# Binding among aromatic rings and charges on a Streptomyces enzyme

How does a small protein cover exposed tryptophans while also accommodating the lysine, arginine and aspartate side chains nearby? Nonpolar surfaces favor burial, but charged groups give up water reluctantly unless they find a partner. This is the problem our target, a PPOX class putative F420-dependent enzyme from Streptomyces, poses to an 89-residue minibinder.

Target sequence: MSEAAAIRAGREAEIEAENEAENEAENEAAIRERLDRENNVWLCTVRPDGSPHVTPVWFVFLRSRWWIGSDGGSVKVRNIEKEPRVSLALEDGRFPVVAEGDAVLHRAPFPADITEAFAVKYGWDVSAPHRPGETRVLLEVPVRRWLLAGTAQ

Starting binder: GVILYASFDDDADEIDPEAQREAARIAAENWDEVEAQFREQFGGVARAPEILEKLREFARSPETLGAARLPNGEVTVFSDAVSIILEKV

Backbone model:
């Protein structure tokens, strides 16, 4: 490849990257609205035998990551303890939003901004045990990758 | 009587048909208590009216919601990412 051709290819790559960044910003704005409004996300975790487990969960999305409350003895928590890779999908497959990441488990106390976000979105205290002796866990899933970003299919 | 506990984040490996029938029977036989306790515990939850209606349908038709038996013997019913434990007293 000549030096002139390499310079043109580099310029074209820069223009394409700028166009993609603008598109991602527009898509992120649309996704953000759905993340604020939608009640459920389907959480896929991996069982110890390698089989998938999928269950709908409540969530808040703050600081570019998913936050999900759970009972500490749940199937999803036990799966994540062995295999932290998870997938998340919103409900409408016509405008699919699919994210992947590694879940991180937290015990109480939970971050105040996350607890407040659950209270605002659901009217519910994500940190409170629902029965005596229950252990609460907070799942944090930083988005490693948006596989599908809400564009119509 | 019955005591109802809300669990928004419990789950199960497998649905148990006997748990479905047992929970539906408890709910049907104690509906006024179930409804009152549900409203007391879930009244601030945005989807509460829809969940309550699904629980009412479940009391009449056990196959309309999933249910499981917890390790401690209690029965839980699943609706809309919510787990509802019914403890007979």
């Amino acid at each position: 490849m000549s030096e002139a051709a390499a310079i043109r290819a580099g310029r074209e790559a820069e223009i394409e990257a700028e166009n993609e960044a603008e598109n991602e910003a527009e898509n992120e704005a649309a996704i953000r609205e759905r993340l604020d409004r939608e009640n459920n996300v389907w959480l896929c975790t991996v069982r110890p035998d390698g089989s998938p487990h999928v269950t709908p969960v409540w969530f808040v999305f703050l600081r570019s990551r998913w936050w999900i409350g759970s009972d500490g003895g749940s199937v999803k928590v036990r799966n994540i303890e062995k295999e932290p890779r998870v997938s998340l999908a919103l409900e409408d497959g016509r405008f699919p939003v699919v994210a992947e990441g590694d879940a991180v488990l937290h015990r109480a106390p939970f971050p105040a901004d996350i607890t407040e976000a659950f209270a605002v979105k659901y009217g519910w205290d994500v940190s409170a045990p629902h029965r005596p002796g229950e252990t609460r866990v907070l799942l944090e899933v930083p988005v490693r990758r948006w596989l599908l970003a809400g564009t119509a299919q | 009587g019955v005591i109802l506990y809300a669990s928004f984040d419990d789950d199960a490996d497998e649905i148990d048909p006997e748990a479905q029938r047992e929970a539906a029977r408890i709910a049907a036989e104690n509906w006024d208590e179930v409804e009152a306790q549900f409203r007391e515990q879930f009244g601030g939850v945005a989807r509460a009216p829809e969940i309550l209606e699904k629980l009412r349908e479940f009391a009449r038709s056990p196959e309309t919601l999933g249910a499981a038996r917890l390790p401690n013997g209690e029965v839980t019913v699943f609706s809309d990412a919510v787990s509802i434990i019914l403890e007979k007293v």

Every structure and outcome here comes from a prediction model, and no binding has been measured. Each mutant is built on, and compared with, the best binder so far, called the working design.

## The acidic loop and the second helix

What does p.Asp10Val do to the binder's acidic loop, where Asp10 sits near the like charge of target Asp71? The swap is predicted to be harmless but no help, and is not kept. Valine finds no steady partner, so any relief from repulsion seems to count for little.

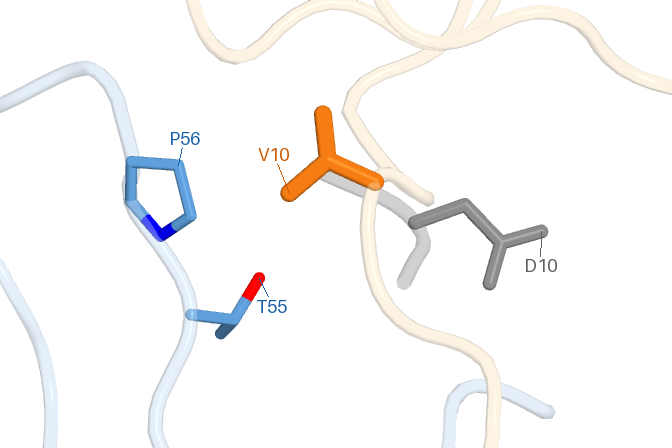
The p.Asp10Val swap near target Thr55 and Pro56, with the old binder laid onto the new pose, the old side chain gray, the new one orange and target residues blue. Dashes in these pictures mark polar contacts in a single prediction; only those that persist from model to model count as bonds in the text.

What about p.Arg47Gln in the binder's second helix, where arginine rests against target Asn39? Computed binding goes up, and this becomes the working design. Glutamine keeps the contact and adds a hydrogen bond, plausibly because two amides can pair as donor and acceptor. Binder Ser7 also gains hydrogen bonds to target Ala128 and Arg136.

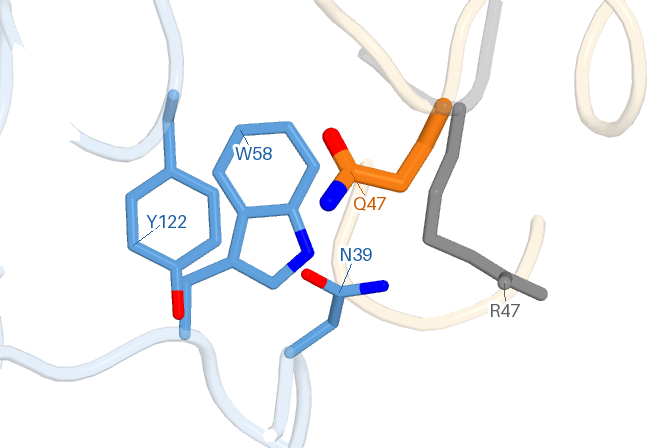
The p.Arg47Gln swap beside target Asn39, Trp58 and Tyr122.

How do p.Ser7Phe, p.Asp11Asn and p.Glu74Tyr fare together? Besides making those bonds, binder Ser7 lies against target Pro129 and His130. Binder Asp11 hydrogen-bonds to the backbone of target Val75 and Lys76 and pairs with that lysine's charge, while binder Glu74 forms a salt bridge with target Arg131. Predicted affinity decreases sharply, and the binder cannot be placed reliably. Lost polar pairings may be responsible, but no single swap can be blamed.

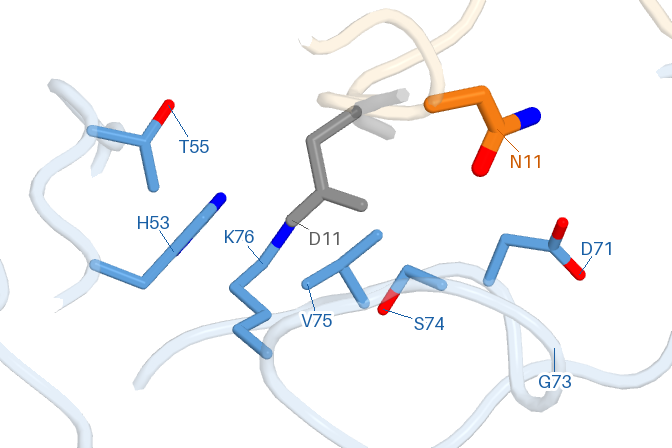
The p.Asp11Asn swap near target Ser74, Val75 and Lys76.

What if p.Asp11Met replaces that same aspartate while p.Ala81Met enlarges a loop residue touching target Val57 and Trp58? The mutant comes out far behind in the prediction, with no trustworthy bound arrangement. Missing hydrogen bonds or crowding could each contribute.

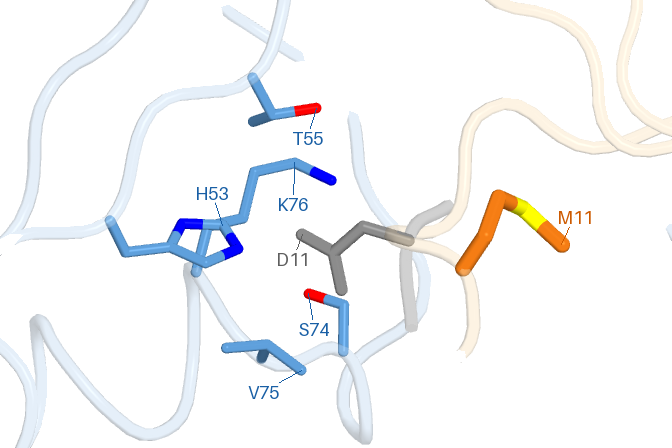
The p.Asp11Met swap near target His53, Val75 and Lys76.

Binder Asp13, farther along the acidic loop, leans on target Val75, so what follows from p.Asp13Trp? It is predicted to diminish binding. The indole only grazes the valine, suggesting that there is no pocket here to reward a large ring.

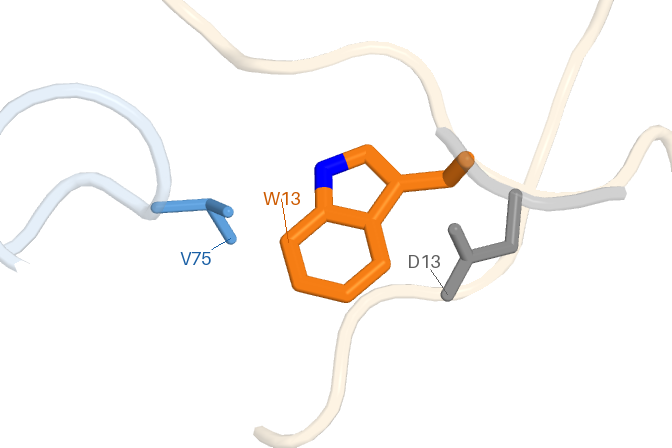
The p.Asp13Trp swap beside target Val75, with the old binder superimposed on the new pose.

## The strands and their neighbors

In the binder's first strand, Phe8 contacts target Trp58, Phe118, Trp124 and Val126; in its fourth, Glu87 pairs with target Arg131. What happens with p.Phe8Lys and p.Glu87Asn? Computed binding goes down. Lysine still reaches both tryptophans, but asparagine has no steady partner. The cost may lie in putting a charge among nonpolar groups, in losing the salt bridge, or both.

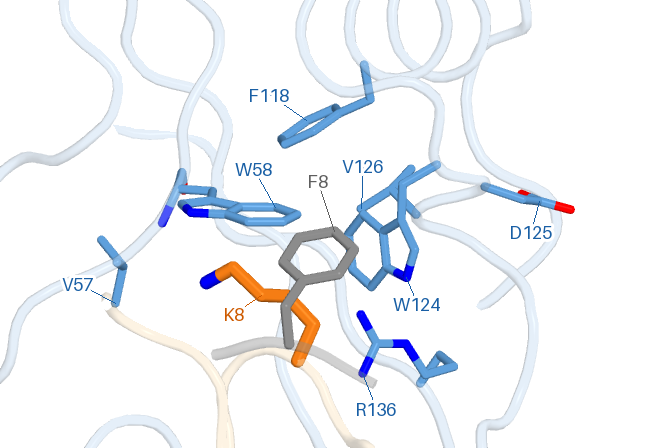
The p.Phe8Lys swap among target Trp58, Phe118 and Trp124.

What comes of p.Asp10Leu with p.Asp11Ile, replacing the aspartates beside target Asp71 and Lys76, respectively? Predicted affinity is essentially unchanged, and the working design stays. Binder Leu10 meets target Pro56 and bonds through its backbone to target Lys76, while binder Ile11 lies against target Asp71. The loop apparently finds another arrangement that offsets its losses.

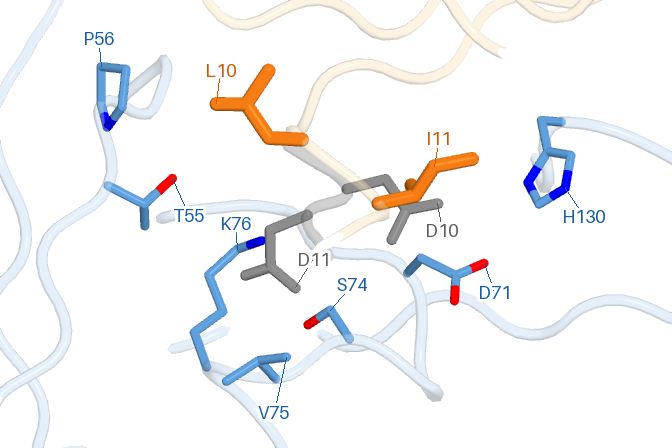
The p.Asp10Leu and p.Asp11Ile swaps near target Pro56, Asp71 and Lys76.

How does the nonpolar cluster around binder Phe8 respond to a larger ring, p.Phe8Trp? The swap is predicted to be harmful. The new residue touches target Trp58, Trp124 and His130, but loses Phe118, Val126 and a backbone hydrogen bond to Arg136. Its bulk may push the strand out of position.

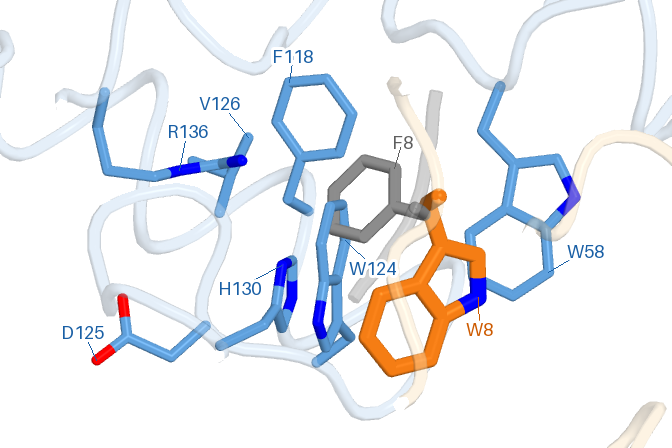
The p.Phe8Trp swap among target Trp58, Trp124, His130 and Arg136.

And the combination p.Asp11Leu, p.Ala12Trp and p.Ala81Val? The aspartate holds target Val75 and Lys76, the first alanine brushes target His53 and Val75, and the second touches target Val57 and Trp58. This mutant comes out behind in the prediction. Binder Val81 adds contact with target Pro56, but the leucine and tryptophan find no steady partners, so the acidic loop probably loses some grip.

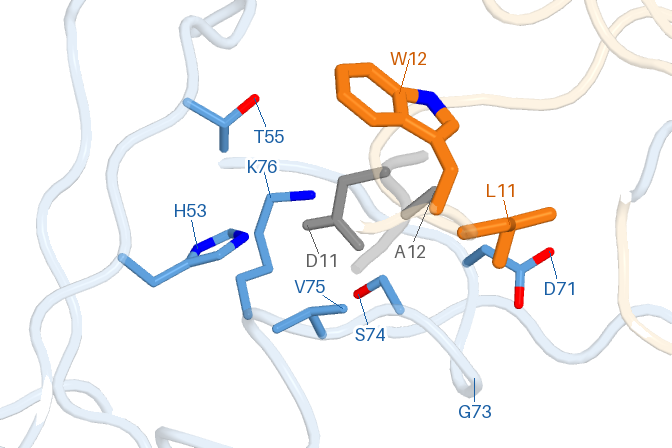
The p.Asp11Leu and p.Ala12Trp swaps near target His53, Val75 and Lys76.

Binder Gln47 bonds to target Asn39, and Ile85, in the binder's fourth strand, rests on target His130. What do p.Gln47Glu and p.Ile85Asn do? Predicted affinity decreases. Glutamate preserves the hydrogen bond, while the new asparagine merely skims target Arg131. The added charge and the lost nonpolar packing are both plausible causes.

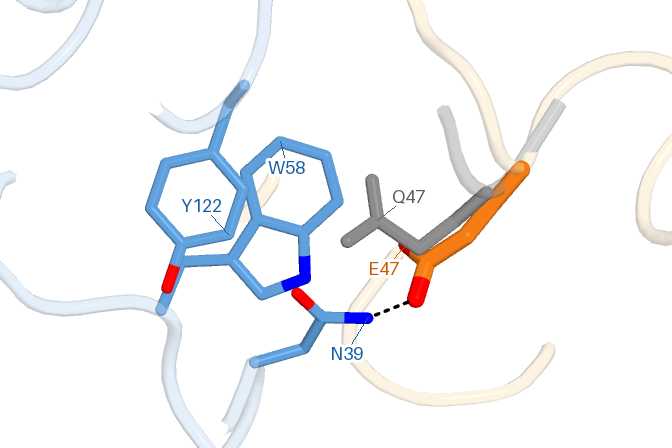
The p.Gln47Glu swap beside target Asn39, Trp58 and Tyr122.

What if p.Phe8Ala removes the ring that contacts target Trp58, Phe118, Trp124 and Val126? It is predicted to boost binding and joins the working design. Alanine still touches both tryptophans and keeps the backbone bond to target Arg136, while binder Phe42 and Val45 now reach target Trp58. A small side chain may let its neighbors settle closer.

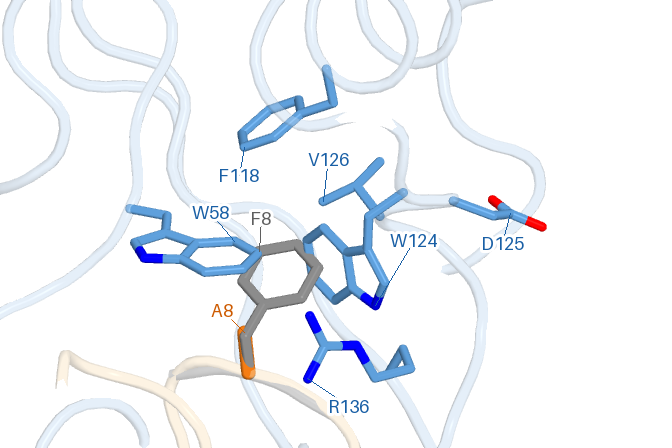
The p.Phe8Ala swap among target Trp58, Phe118, Trp124 and Arg136.

## The loops around the aromatic patch

Binder Ala46 sits in a loop with no steady target contact. Does p.Ala46Lys matter? Computed binding goes down steeply, and the model settles on no dependable complex. The contacts do not explain why.

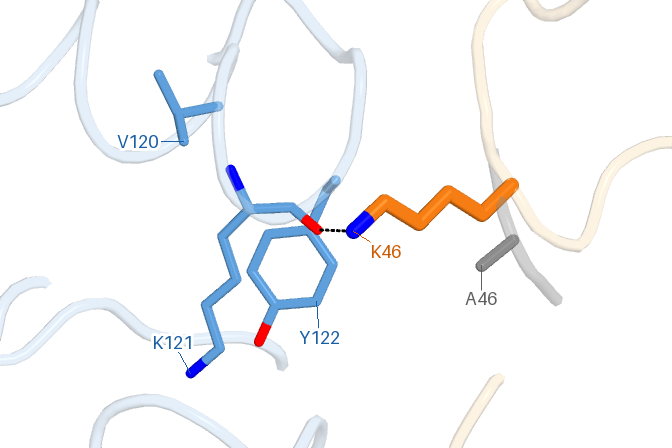
The p.Ala46Lys swap near target Val120, Lys121 and Tyr122.

What about p.Asp80Glu, which adds a methylene to a loop residue whose backbone bonds to target Trp58? It is predicted to be very harmful, leaving the binder's placement uncertain. With charge unchanged, the loop in its present setting seems sensitive to side-chain length.

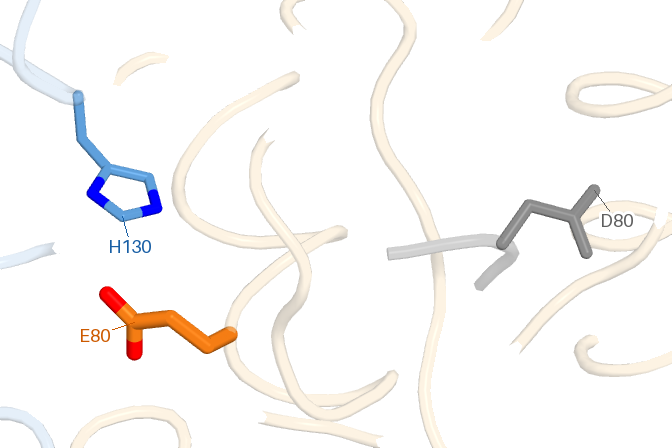
The p.Asp80Glu swap with target His130, the mutant laid onto the earlier design's pose.

How do p.Gln47Phe, p.Thr64Ser and p.Ile85Ser work together? The glutamine now only brushes target Asn39 and Trp58, the loop threonine has no steady target contact, and the isoleucine lies on target His130. Predicted affinity decreases greatly. Phenylalanine packs against target Asn39, Trp58 and Tyr122, and binder Ser85 bonds to target Arg131, but binder Ser7 and Ala8 lose their bonds to target Arg136. The new contacts may come at the expense of the first strand's fit.

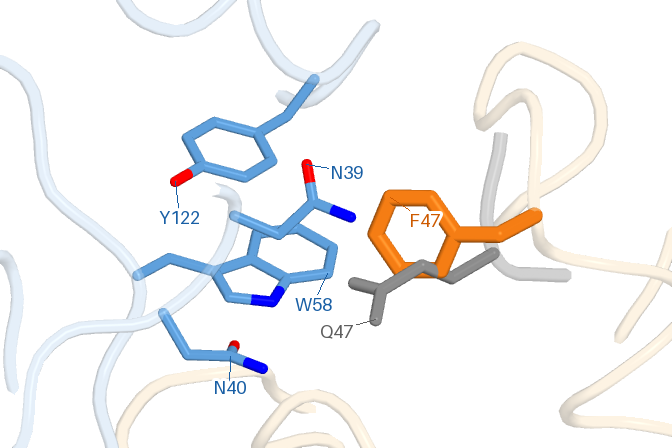
The p.Gln47Phe swap beside target Asn39, Asn40, Trp58 and Tyr122.

What should we expect from p.Asp10Ala, p.Asp13Glu and p.Ala46Lys? Binder Asp10 touches target Asp71 and His130, binder Asp13 touches target Val75 and pairs with the target's own Arg47, and binder Ala46 still lacks a partner. The mutant comes out ahead in the prediction, and all three swaps are carried forward.

The backbone of binder Ala10 bonds to target Thr55 and Lys76, while the glutamate only grazes target Val75. Binder Lys46 lies along a target helix, touching Lys121 and bonding to the backbone of Val120 and Tyr122. Since this lysine is predicted to be very harmful alone, the acidic-loop swaps may permit a pose that accommodates it.

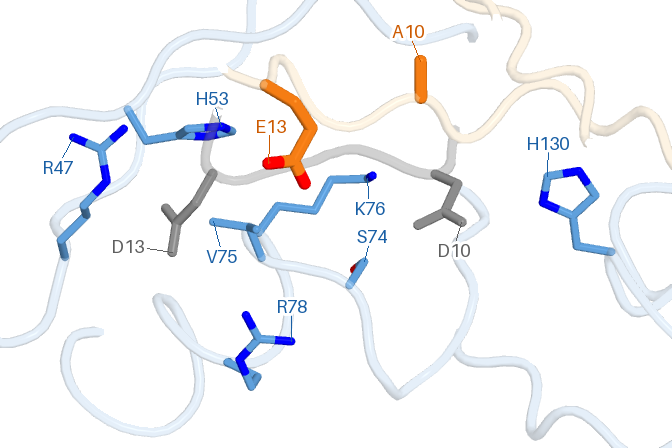
The p.Asp10Ala and p.Asp13Glu swaps near target Arg47, Val75, Lys76 and His130.

Binder Asp11 still pairs with target Lys76, and binder Gln47 bonds to target Asn39 and touches Trp58 beside it. What is the effect of p.Asp11Asn with p.Gln47Leu? They are predicted to diminish binding severely, and no reliable pose emerges. Asparagine lacks the charge and leucine the amide, and either loss could matter.

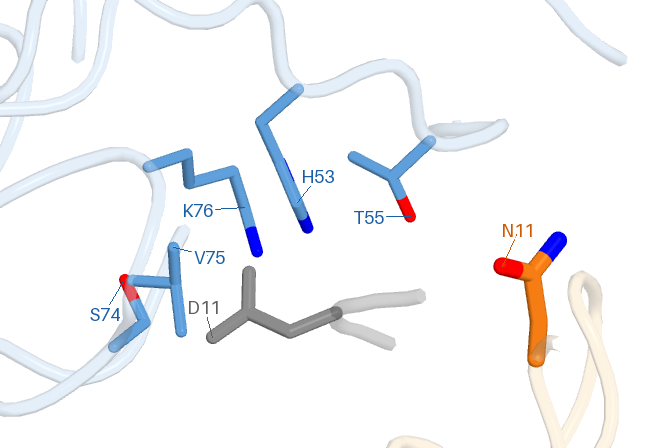
The p.Asp11Asn swap near target Ser74, Val75 and Lys76, the mutant laid onto the earlier design's pose.

What happens when p.Ser79Tyr accompanies p.Asp80Glu? The serine, in the binder's third strand, has no steady target contact, and the aspartate now just skims target Asn40 and Pro56. Predicted affinity increases, and both swaps are kept. Binder Glu80 hydrogen-bonds to target Asn40, perhaps thanks to its longer reach, while the tyrosine finds no steady target partner. The contrast with the lone glutamate swap could reflect the tyrosine or the swaps adopted in between.

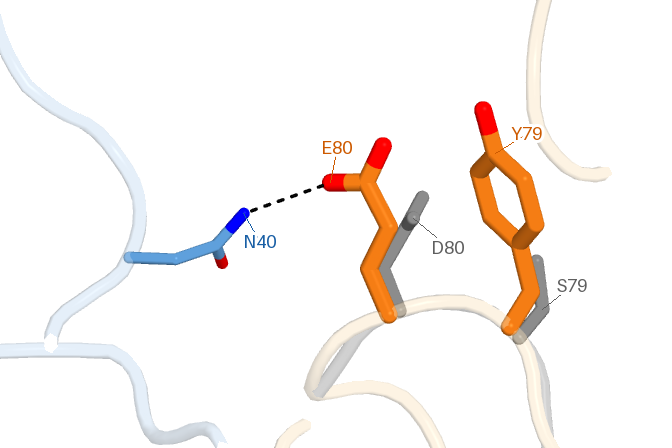
The p.Ser79Tyr and p.Asp80Glu swaps with target Asn40.

## What the target wants from a binder

This last mutant is the best overall and comes out far ahead of the start in the prediction. It carries p.Phe8Ala, p.Asp10Ala, p.Asp13Glu, p.Ala46Lys, p.Arg47Gln, p.Ser79Tyr and p.Asp80Glu.

Final binder: GVILYASADADAEEIDPEAQREAARIAAENWDEVEAQFREQFGGVKQAPEILEKLREFARSPETLGAARLPNGEVTVFYEAVSIILEKV

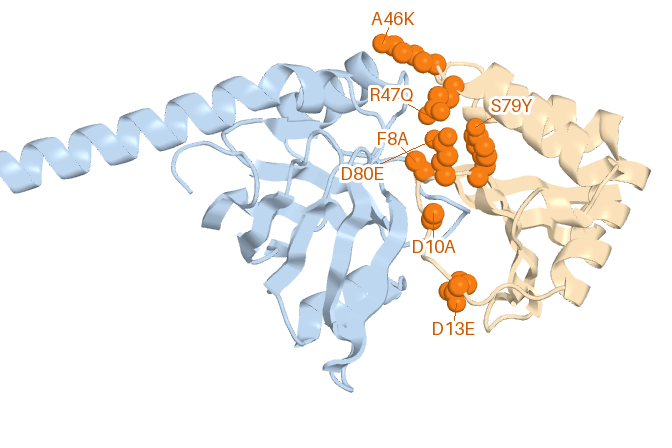
The final complex, with the target pale blue, the binder pale orange and side chains that differ from the start shown as orange spheres.

The predictions favor covering target Trp58 and Trp124 with several cooperating nonpolar residues: binder Ala8, Phe42, Val45, Ala81 and Val82. At binder position 8, alanine does better than either aromatic ring tried. Nearby, binder Tyr5, Ser7 and Ile85 lie against target His130, and binder Glu74 pairs with target Arg131.

Among polar contacts, the predictions favor a neutral amide at binder position 47, near target Asn39. The best design also keeps binder Asp9 against target Arg136 and binder Asp11 against target Val75 and Lys76. Every mutant that replaces Asp11 falls behind except the one pairing Leu10 with Ile11, though none changes it alone.

The predictions discourage tryptophan at binder positions 8 and 13, and both mutants with a polar residue at 85 fall behind. Binder Lys46 and Glu80 are favored only in company: each is predicted to be very harmful as a lone swap, yet each hydrogen-bonds to the target in the best design.